Scientist: The target is a putative Fis-like DNA-binding protein from Gammaproteobacteria: MRRPTLQQSVEEAVNEYLDIMEDQPVRDLYEMVISQVEPSLLNCVKKHNRDNQSQMAIMLGINRATLRKKLRKYSLL

The starting binder is an antibody Fv: VH: QVQLVQSGAEVKKPGASVKVSCKASGYTSTEAIINWVRQAPGQGLEWMGEINPLTGKPYYDEKFQGRVTMTRDTSISTAYMELSRLRSDDTAVYYCARRDLGPGYFEEYWGQGTTVTVSS VL: DIQMTQSPSFLSASVGDRVTITCRASQSIGKLVAWYQQKPEKAPKRLIYKASNLLSGVPSRFSGSGSGTEFTLTISSLQPEDFATYYCQQNKEFPLTFGQGTKLEIK

The two are predicted to dock like this:
């Protein structure tokens, strides 16, 4: 099976969701997508860095305050 | 087959709060839209709001704004609706309705209803 | 908010009759309407979505039509189990308002 790109995976998921929701209004789509992606990204980075937040922040390219806010948002602290 | 089981009947005094639960069993996912609908005795259906289980963000009908809170606990596949400052005209059967965001997504499953009686 | 007005509020019909229930939206909603059936002491059951698409297990004698502001639910040959209250619901924008209902009774 050919491996989809990250872009293709997101496009496929969003299009599927919009098809599912074709009979009702769609709201909060941006947050829907971000909330599906960010926890997985954070979990992978967390595991790779053994919960070292300084190293996680460097790997993600964000500051520690932003990282902690995101970790708190998904109950990953 | 998905089943929705709601908490039991409640009798409340005016000014109190009630919290109705709606637990999904069978196959369930965290990706389902939960709607809350109520029906006063002898009256029609009244849409109260929805909660998106992926973000936990509710949308309420304006008439309930400030009195209703819709939440969820995905770890136990349960949604909650809490209505505060109860009045006698809040006496109704409260239903939850679920639409899974997977196969059969136009299908809508309803709980059995929870009778809330607000006695004067 | 979008208001949904059903007519008639009450309908008496015989087994075998063709029955039509109408619903008018206060503004255009395209085809974004659902129809529900509710029997006494039971939760509502969704029959139709997007004006004309029957849900799984709904008998083919049920049909829906319309777009814009006017919609109909038709039962082509009324059966004893069809006596219930019917509701339309607009699915265009929040709040997802219901019509006031149409009680269908045997006579």

Which part of the target are we looking at?

Colleague: The stretch from Glu16 to Gln36. Its helical parts present Tyr17, Ile20, Met21, Glu31, Met32 and Ser35, and the loop between them carries Glu22, Asp23, Gln24, Pro25, Arg27 and Asp28. Antibody residues take H: for heavy or L: for light, and target residues have no prefix. Numbering is sequential along each chain. Every structure and binding effect here is computed, not measured.

Scientist: The start has no reliable pose, so the contacts of H:Tyr105, in CDR-H3, are unknown. Will the target be bound less tightly after changing H:tyrosine 105 to asparagine?

Colleague: No, more tightly, by prediction, and this mutant becomes the reference. H:Asn105 makes no consistent contact with the target, so the contacts don't explain the gain.

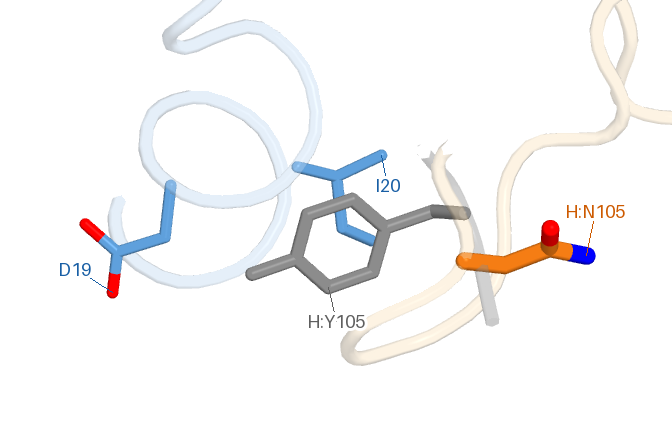
H:tyrosine 105 (gray, the old side chain) to asparagine (orange, the new), with target Asp19 and Ile20 in blue. Here and below, any dashes link polar atoms that lie close in one sampled model; the text goes by what most predictions agree on, which may be fewer bonds.

Scientist: In the same loop, H:Arg99 hydrogen-bonds to the Ile20 backbone and forms a salt bridge with Asp23. Is binding impaired by changing H:arginine 99 to asparagine?

Colleague: Yes, predicted binding is severely impaired, and no dependable pose emerges. Asparagine is short and neutral, so it probably cannot replace arginine's reach or charge.

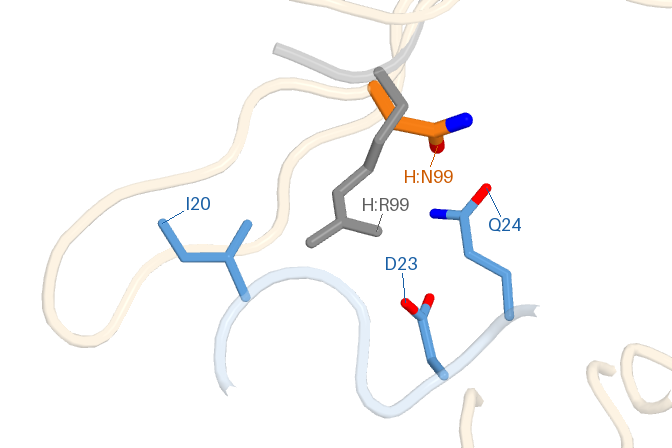
H:arginine 99 to asparagine, overlaid on the earlier pose, with target Ile20, Asp23 and Gln24.

Scientist: What does changing H:arginine 99 to valine do to binding, with those same two links at stake?

Colleague: It greatly weakens predicted binding, and again the pose is uncertain. Valine's side chain offers neither a hydrogen bond nor a charge. Polar and nonpolar replacements both fall short, which suggests that arginine's particular links matter. It stays.

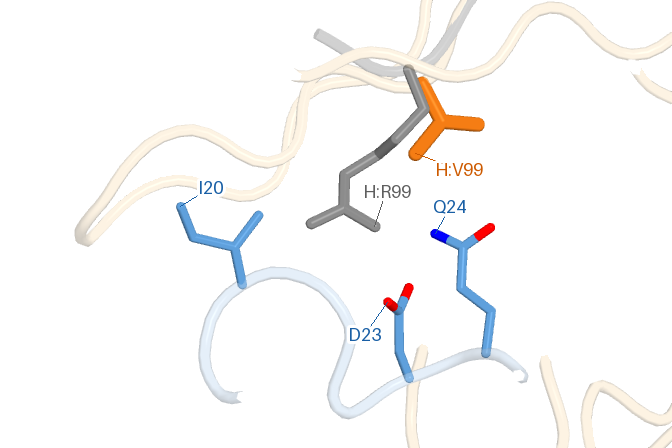
H:arginine 99 to valine, overlaid on the earlier pose, with target Ile20, Asp23 and Gln24.

Scientist: L:Leu32, in CDR-L1, rests against Asp23. Will the target be bound less tightly after changing L:leucine 32 to phenylalanine?

Colleague: Yes, less tightly in the model, so leucine stays. The ring may be too bulky beside the target loop, but there is no trustworthy pose to check that against.

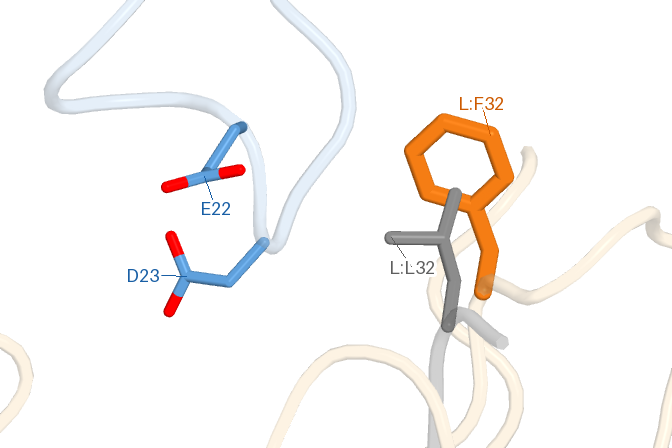
L:leucine 32 to phenylalanine, with target Glu22 and Asp23.

Scientist: H:Gly56, in CDR-H2, has no lasting contact with the target. Is binding impaired by changing H:glycine 56 to proline?

Colleague: Not at all; it's predicted to be enhanced, and proline joins the reference. It lies against Asp28 and Glu31. Nearby, H:Asn52 gains a hydrogen bond to Tyr17, H:Leu54 meets that same residue, and H:Thr55 shifts from Glu31 to Asp28, although H:Glu50 loses its packing and salt bridge with Arg27. Proline restricts the backbone, so it may hold the loop in a shape that fits.

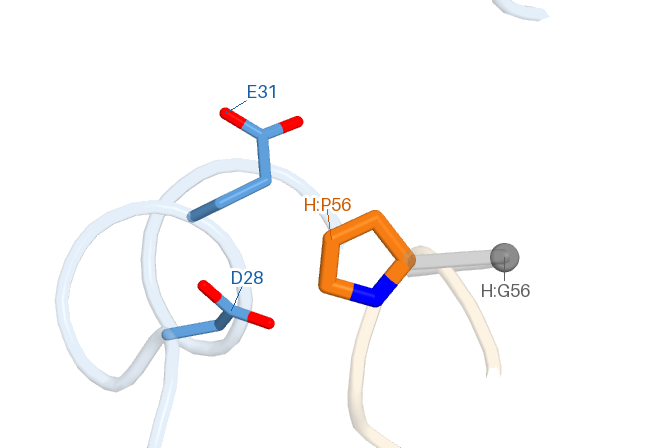
H:glycine 56 to proline, with target Asp28 and Glu31.

Scientist: So H:Thr55 now touches Asp28. What does changing H:threonine 55 to isoleucine do to binding?

Colleague: It greatly strengthens predicted binding, making this mutant the reference. Isoleucine contacts Arg27, Asp28 and Met32. H:Glu50 recovers its packing and salt bridge with Arg27, while H:Pro56 trades Asp28 for Ser35. The larger nonpolar side chain probably suits the methionine and the hydrocarbon stem of the arginine.

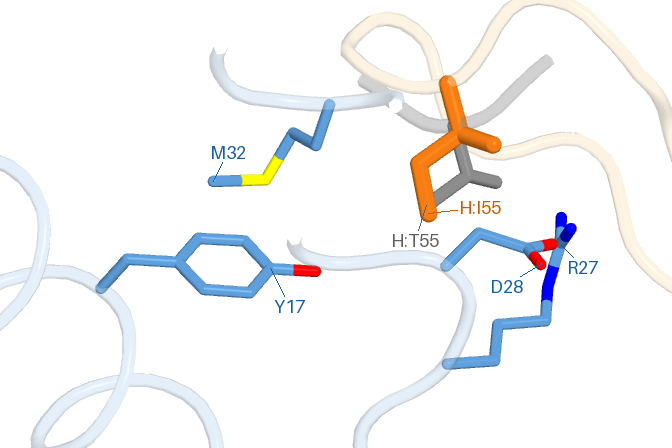
H:threonine 55 to isoleucine, with target Tyr17, Arg27, Asp28 and Met32.

Scientist: L:Asn91, in CDR-L3, sits against Gln24. Will the target be bound less tightly after changing L:asparagine 91 to serine?

Colleague: No, about equally tightly, as modelled. Serine hydrogen-bonds to the Asp23 backbone instead, apparently an even exchange. The reference keeps asparagine.

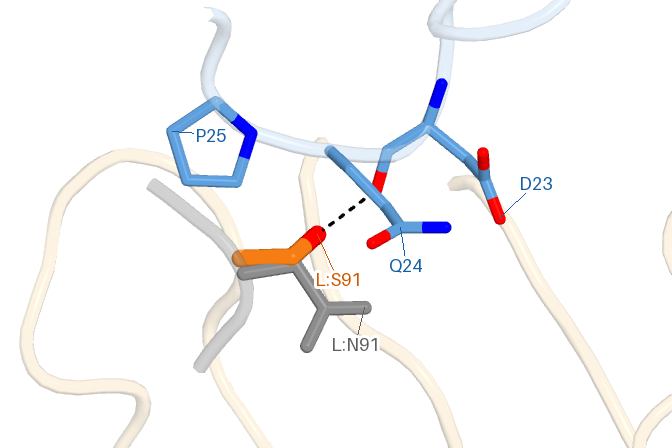
L:asparagine 91 to serine, with target Asp23, Gln24 and Pro25.

Scientist: Further along that loop, L:Phe94 leans on Pro25 and Arg27. Is binding impaired by changing L:phenylalanine 94 to leucine?

Colleague: No, it's expected to be preserved. Leucine reaches the same two residues, so nonpolar bulk seems sufficient without a ring. The change isn't carried forward.

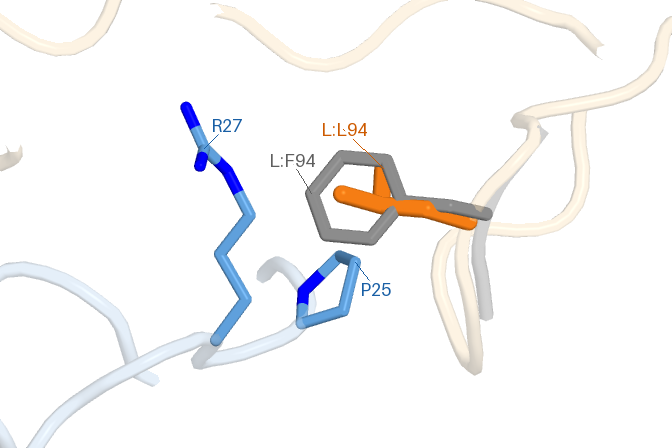
L:phenylalanine 94 to leucine, with target Pro25 and Arg27.

Scientist: Back to H:Ile55, nestled among Arg27, Asp28 and Met32. What does changing H:isoleucine 55 to lysine do to binding?

Colleague: It sharply weakens computed binding and leaves no credible pose. Lysine could in principle pair with Asp28, but its charge would probably sit badly beside Arg27 and Met32. Of the three residues compared here, the most hydrophobic does best and is retained.

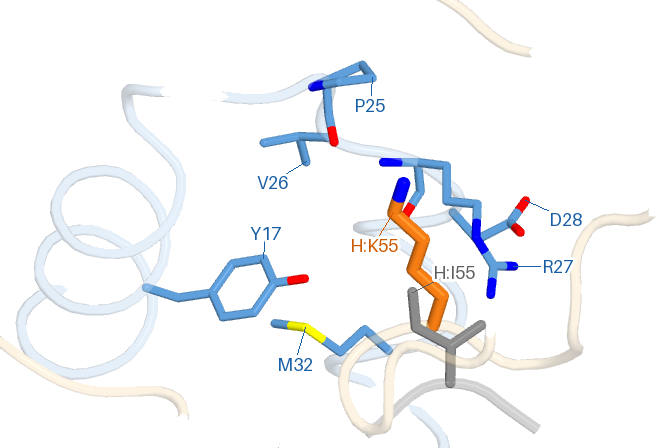
H:isoleucine 55 to lysine, overlaid on the earlier pose, with target residues including Arg27, Asp28 and Met32.

Scientist: The framework residue L:Tyr49 just grazes Asp23. Will the target be bound less tightly after changing L:tyrosine 49 to arginine?

Colleague: No, the prediction is about equally tight binding. Arginine forms salt bridges with Glu22 and Asp23 and presses against the latter. The cost of stripping water from those charges may cancel the benefit. Tyrosine stays.

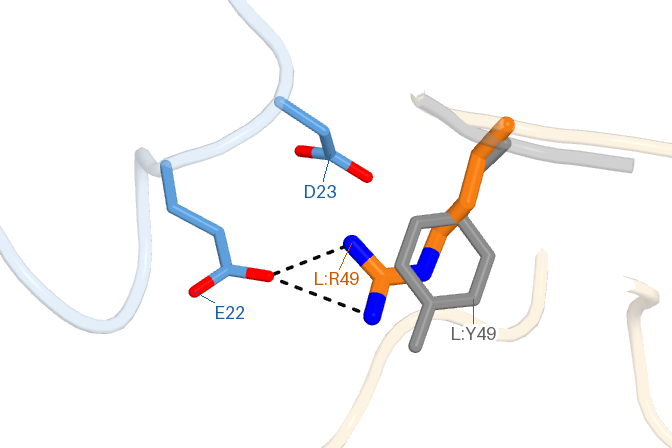
L:tyrosine 49 to arginine, with target Glu22 and Asp23.

Scientist: H:Glu50, in CDR-H2, lies along Arg27 and pairs with its charge. Is binding impaired by changing H:glutamate 50 to tyrosine?

Colleague: Yes, it's impaired in the model. Tyrosine only brushes Gln24. Arg27 also loses its contact with H:Ile55 and its hydrogen bond to the H:Lys57 backbone, suggesting that glutamate positions it for other partners. The reference is unchanged.

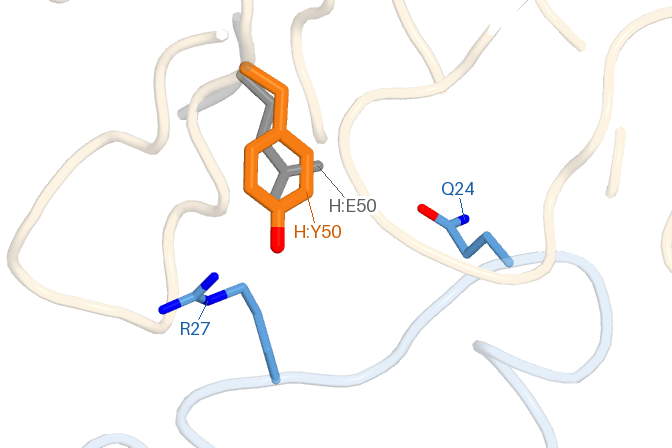
H:glutamate 50 to tyrosine, with target Gln24 and Arg27.

Scientist: Nearby, H:Asn52 hydrogen-bonds to Tyr17. What does changing H:asparagine 52 to isoleucine do to binding?

Colleague: It weakens predicted binding by a wide margin, so asparagine stays. Isoleucine makes only glancing contact with Tyr17, Met21 and Arg27. H:Leu54 comes off Tyr17 and H:Pro56 off Ser35, and a new hydrogen bond from H:Glu50 to Gln24 doesn't compensate. The asparagine's bond probably helps seat the whole loop.

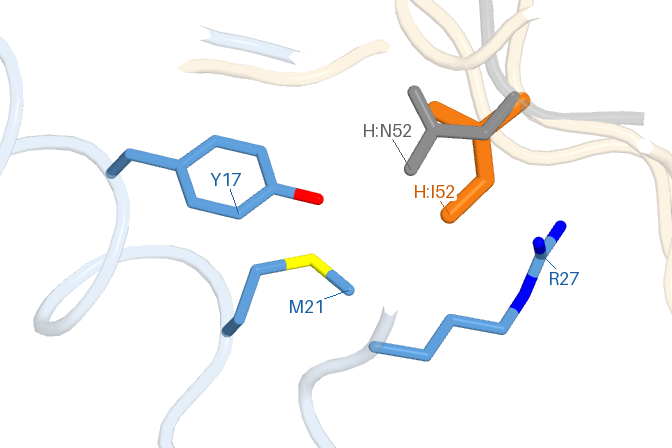
H:asparagine 52 to isoleucine, with target Tyr17, Met21 and Arg27.

Scientist: H:Phe106, in CDR-H3, lies across Glu22 and Asp23. Will the target be bound less tightly after changing H:phenylalanine 106 to arginine?

Colleague: No, about as tightly, by prediction. Arginine rests on Glu22, forms a salt bridge with it and hydrogen-bonds to the Asp19 backbone, while L:Tyr49 settles against Asp23. These gains may merely offset the loss of the ring. The reference stands.

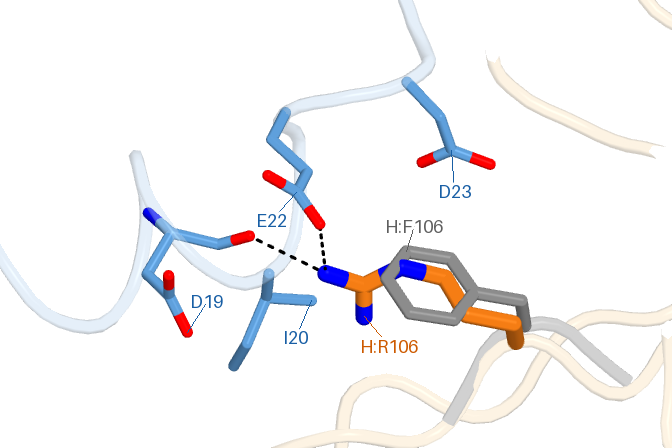
H:phenylalanine 106 to arginine, with target Asp19, Ile20, Glu22 and Asp23.

Scientist: Is binding impaired by changing H:phenylalanine 106 to histidine, beside that same acidic pair?

Colleague: No, modelled binding is preserved. Histidine keeps the Asp23 contact and hydrogen-bonds to Glu22, perhaps exchanging packing for a polar link of similar worth. It isn't adopted.

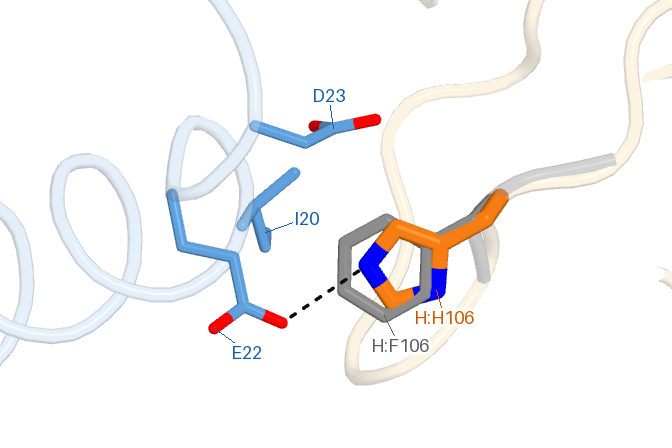
H:phenylalanine 106 to histidine, with target Ile20, Glu22 and Asp23.

Scientist: And what does changing H:phenylalanine 106 to tyrosine do, adding a hydroxyl to the ring that touches Glu22 and Asp23?

Colleague: Nothing notable; predicted binding holds steady, and phenylalanine stays. Tyrosine keeps both contacts and adds a hydrogen bond to Glu22. Water may satisfy that glutamate just as well, which would fit all three replacements.

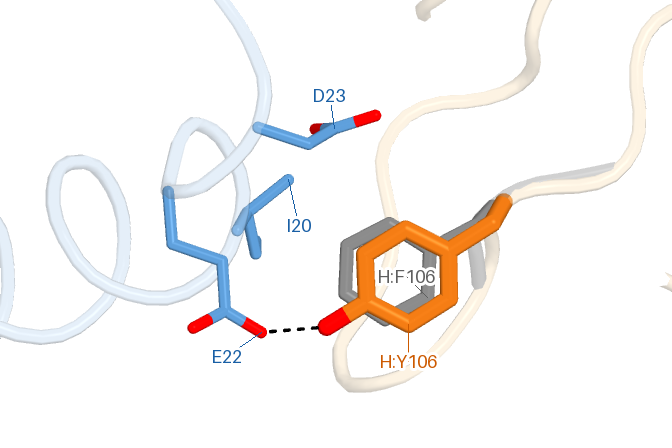
H:phenylalanine 106 to tyrosine, with target Ile20, Glu22 and Asp23.

Scientist: Which design comes out best overall?

Colleague: The one combining H:tyrosine 105 to asparagine, H:glycine 56 to proline and H:threonine 55 to isoleucine. It is predicted to bind far better than the start, with moderate confidence in its interface. Its sequence is: VH: QVQLVQSGAEVKKPGASVKVSCKASGYTSTEAIINWVRQAPGQGLEWMGEINPLIPKPYYDEKFQGRVTMTRDTSISTAYMELSRLRSDDTAVYYCARRDLGPGNFEEYWGQGTTVTVSS VL: DIQMTQSPSFLSASVGDRVTITCRASQSIGKLVAWYQQKPEKAPKRLIYKASNLLSGVPSRFSGSGSGTEFTLTISSLQPEDFATYYCQQNKEFPLTFGQGTKLEIK

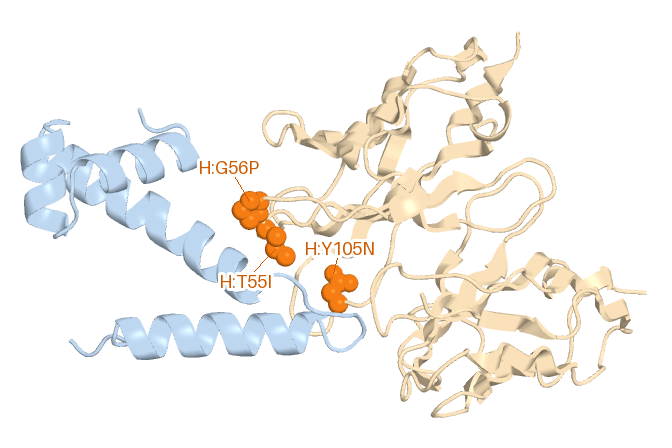
The whole final complex, with the target pale blue, the binder pale orange and side chains that differ from the start as orange spheres.

Scientist: Then what does this target want from a binder?

Colleague: The predictions favor opposite charges for two residues of the target loop: H:Arg99 for Asp23 and H:Glu50 for Arg27. In CDR-H2 they also favor hydrogen-bonding H:Asn52 at Tyr17, hydrophobic H:Ile55 by Arg27 and Met32, and rigid H:Pro56 against the helix. H:Asn105 is preferred over tyrosine, for unclear reasons.

Around these, H:Ile33 covers Met21, H:Leu101 and H:Pro103 cover Ile20, and L:Arg46 and L:Lys50 pair with Asp23 and Glu22 respectively, though no mutant tests their importance. Positions H:106, L:49, L:91 and L:94 tolerate the replacements tried, and extra hydrogen bonds or salt bridges there bring no clear predicted gain.

The predictions argue against shorter, neutral residues at H:99, lysine at H:55, isoleucine at H:52, and bulky rings at H:50 or L:32.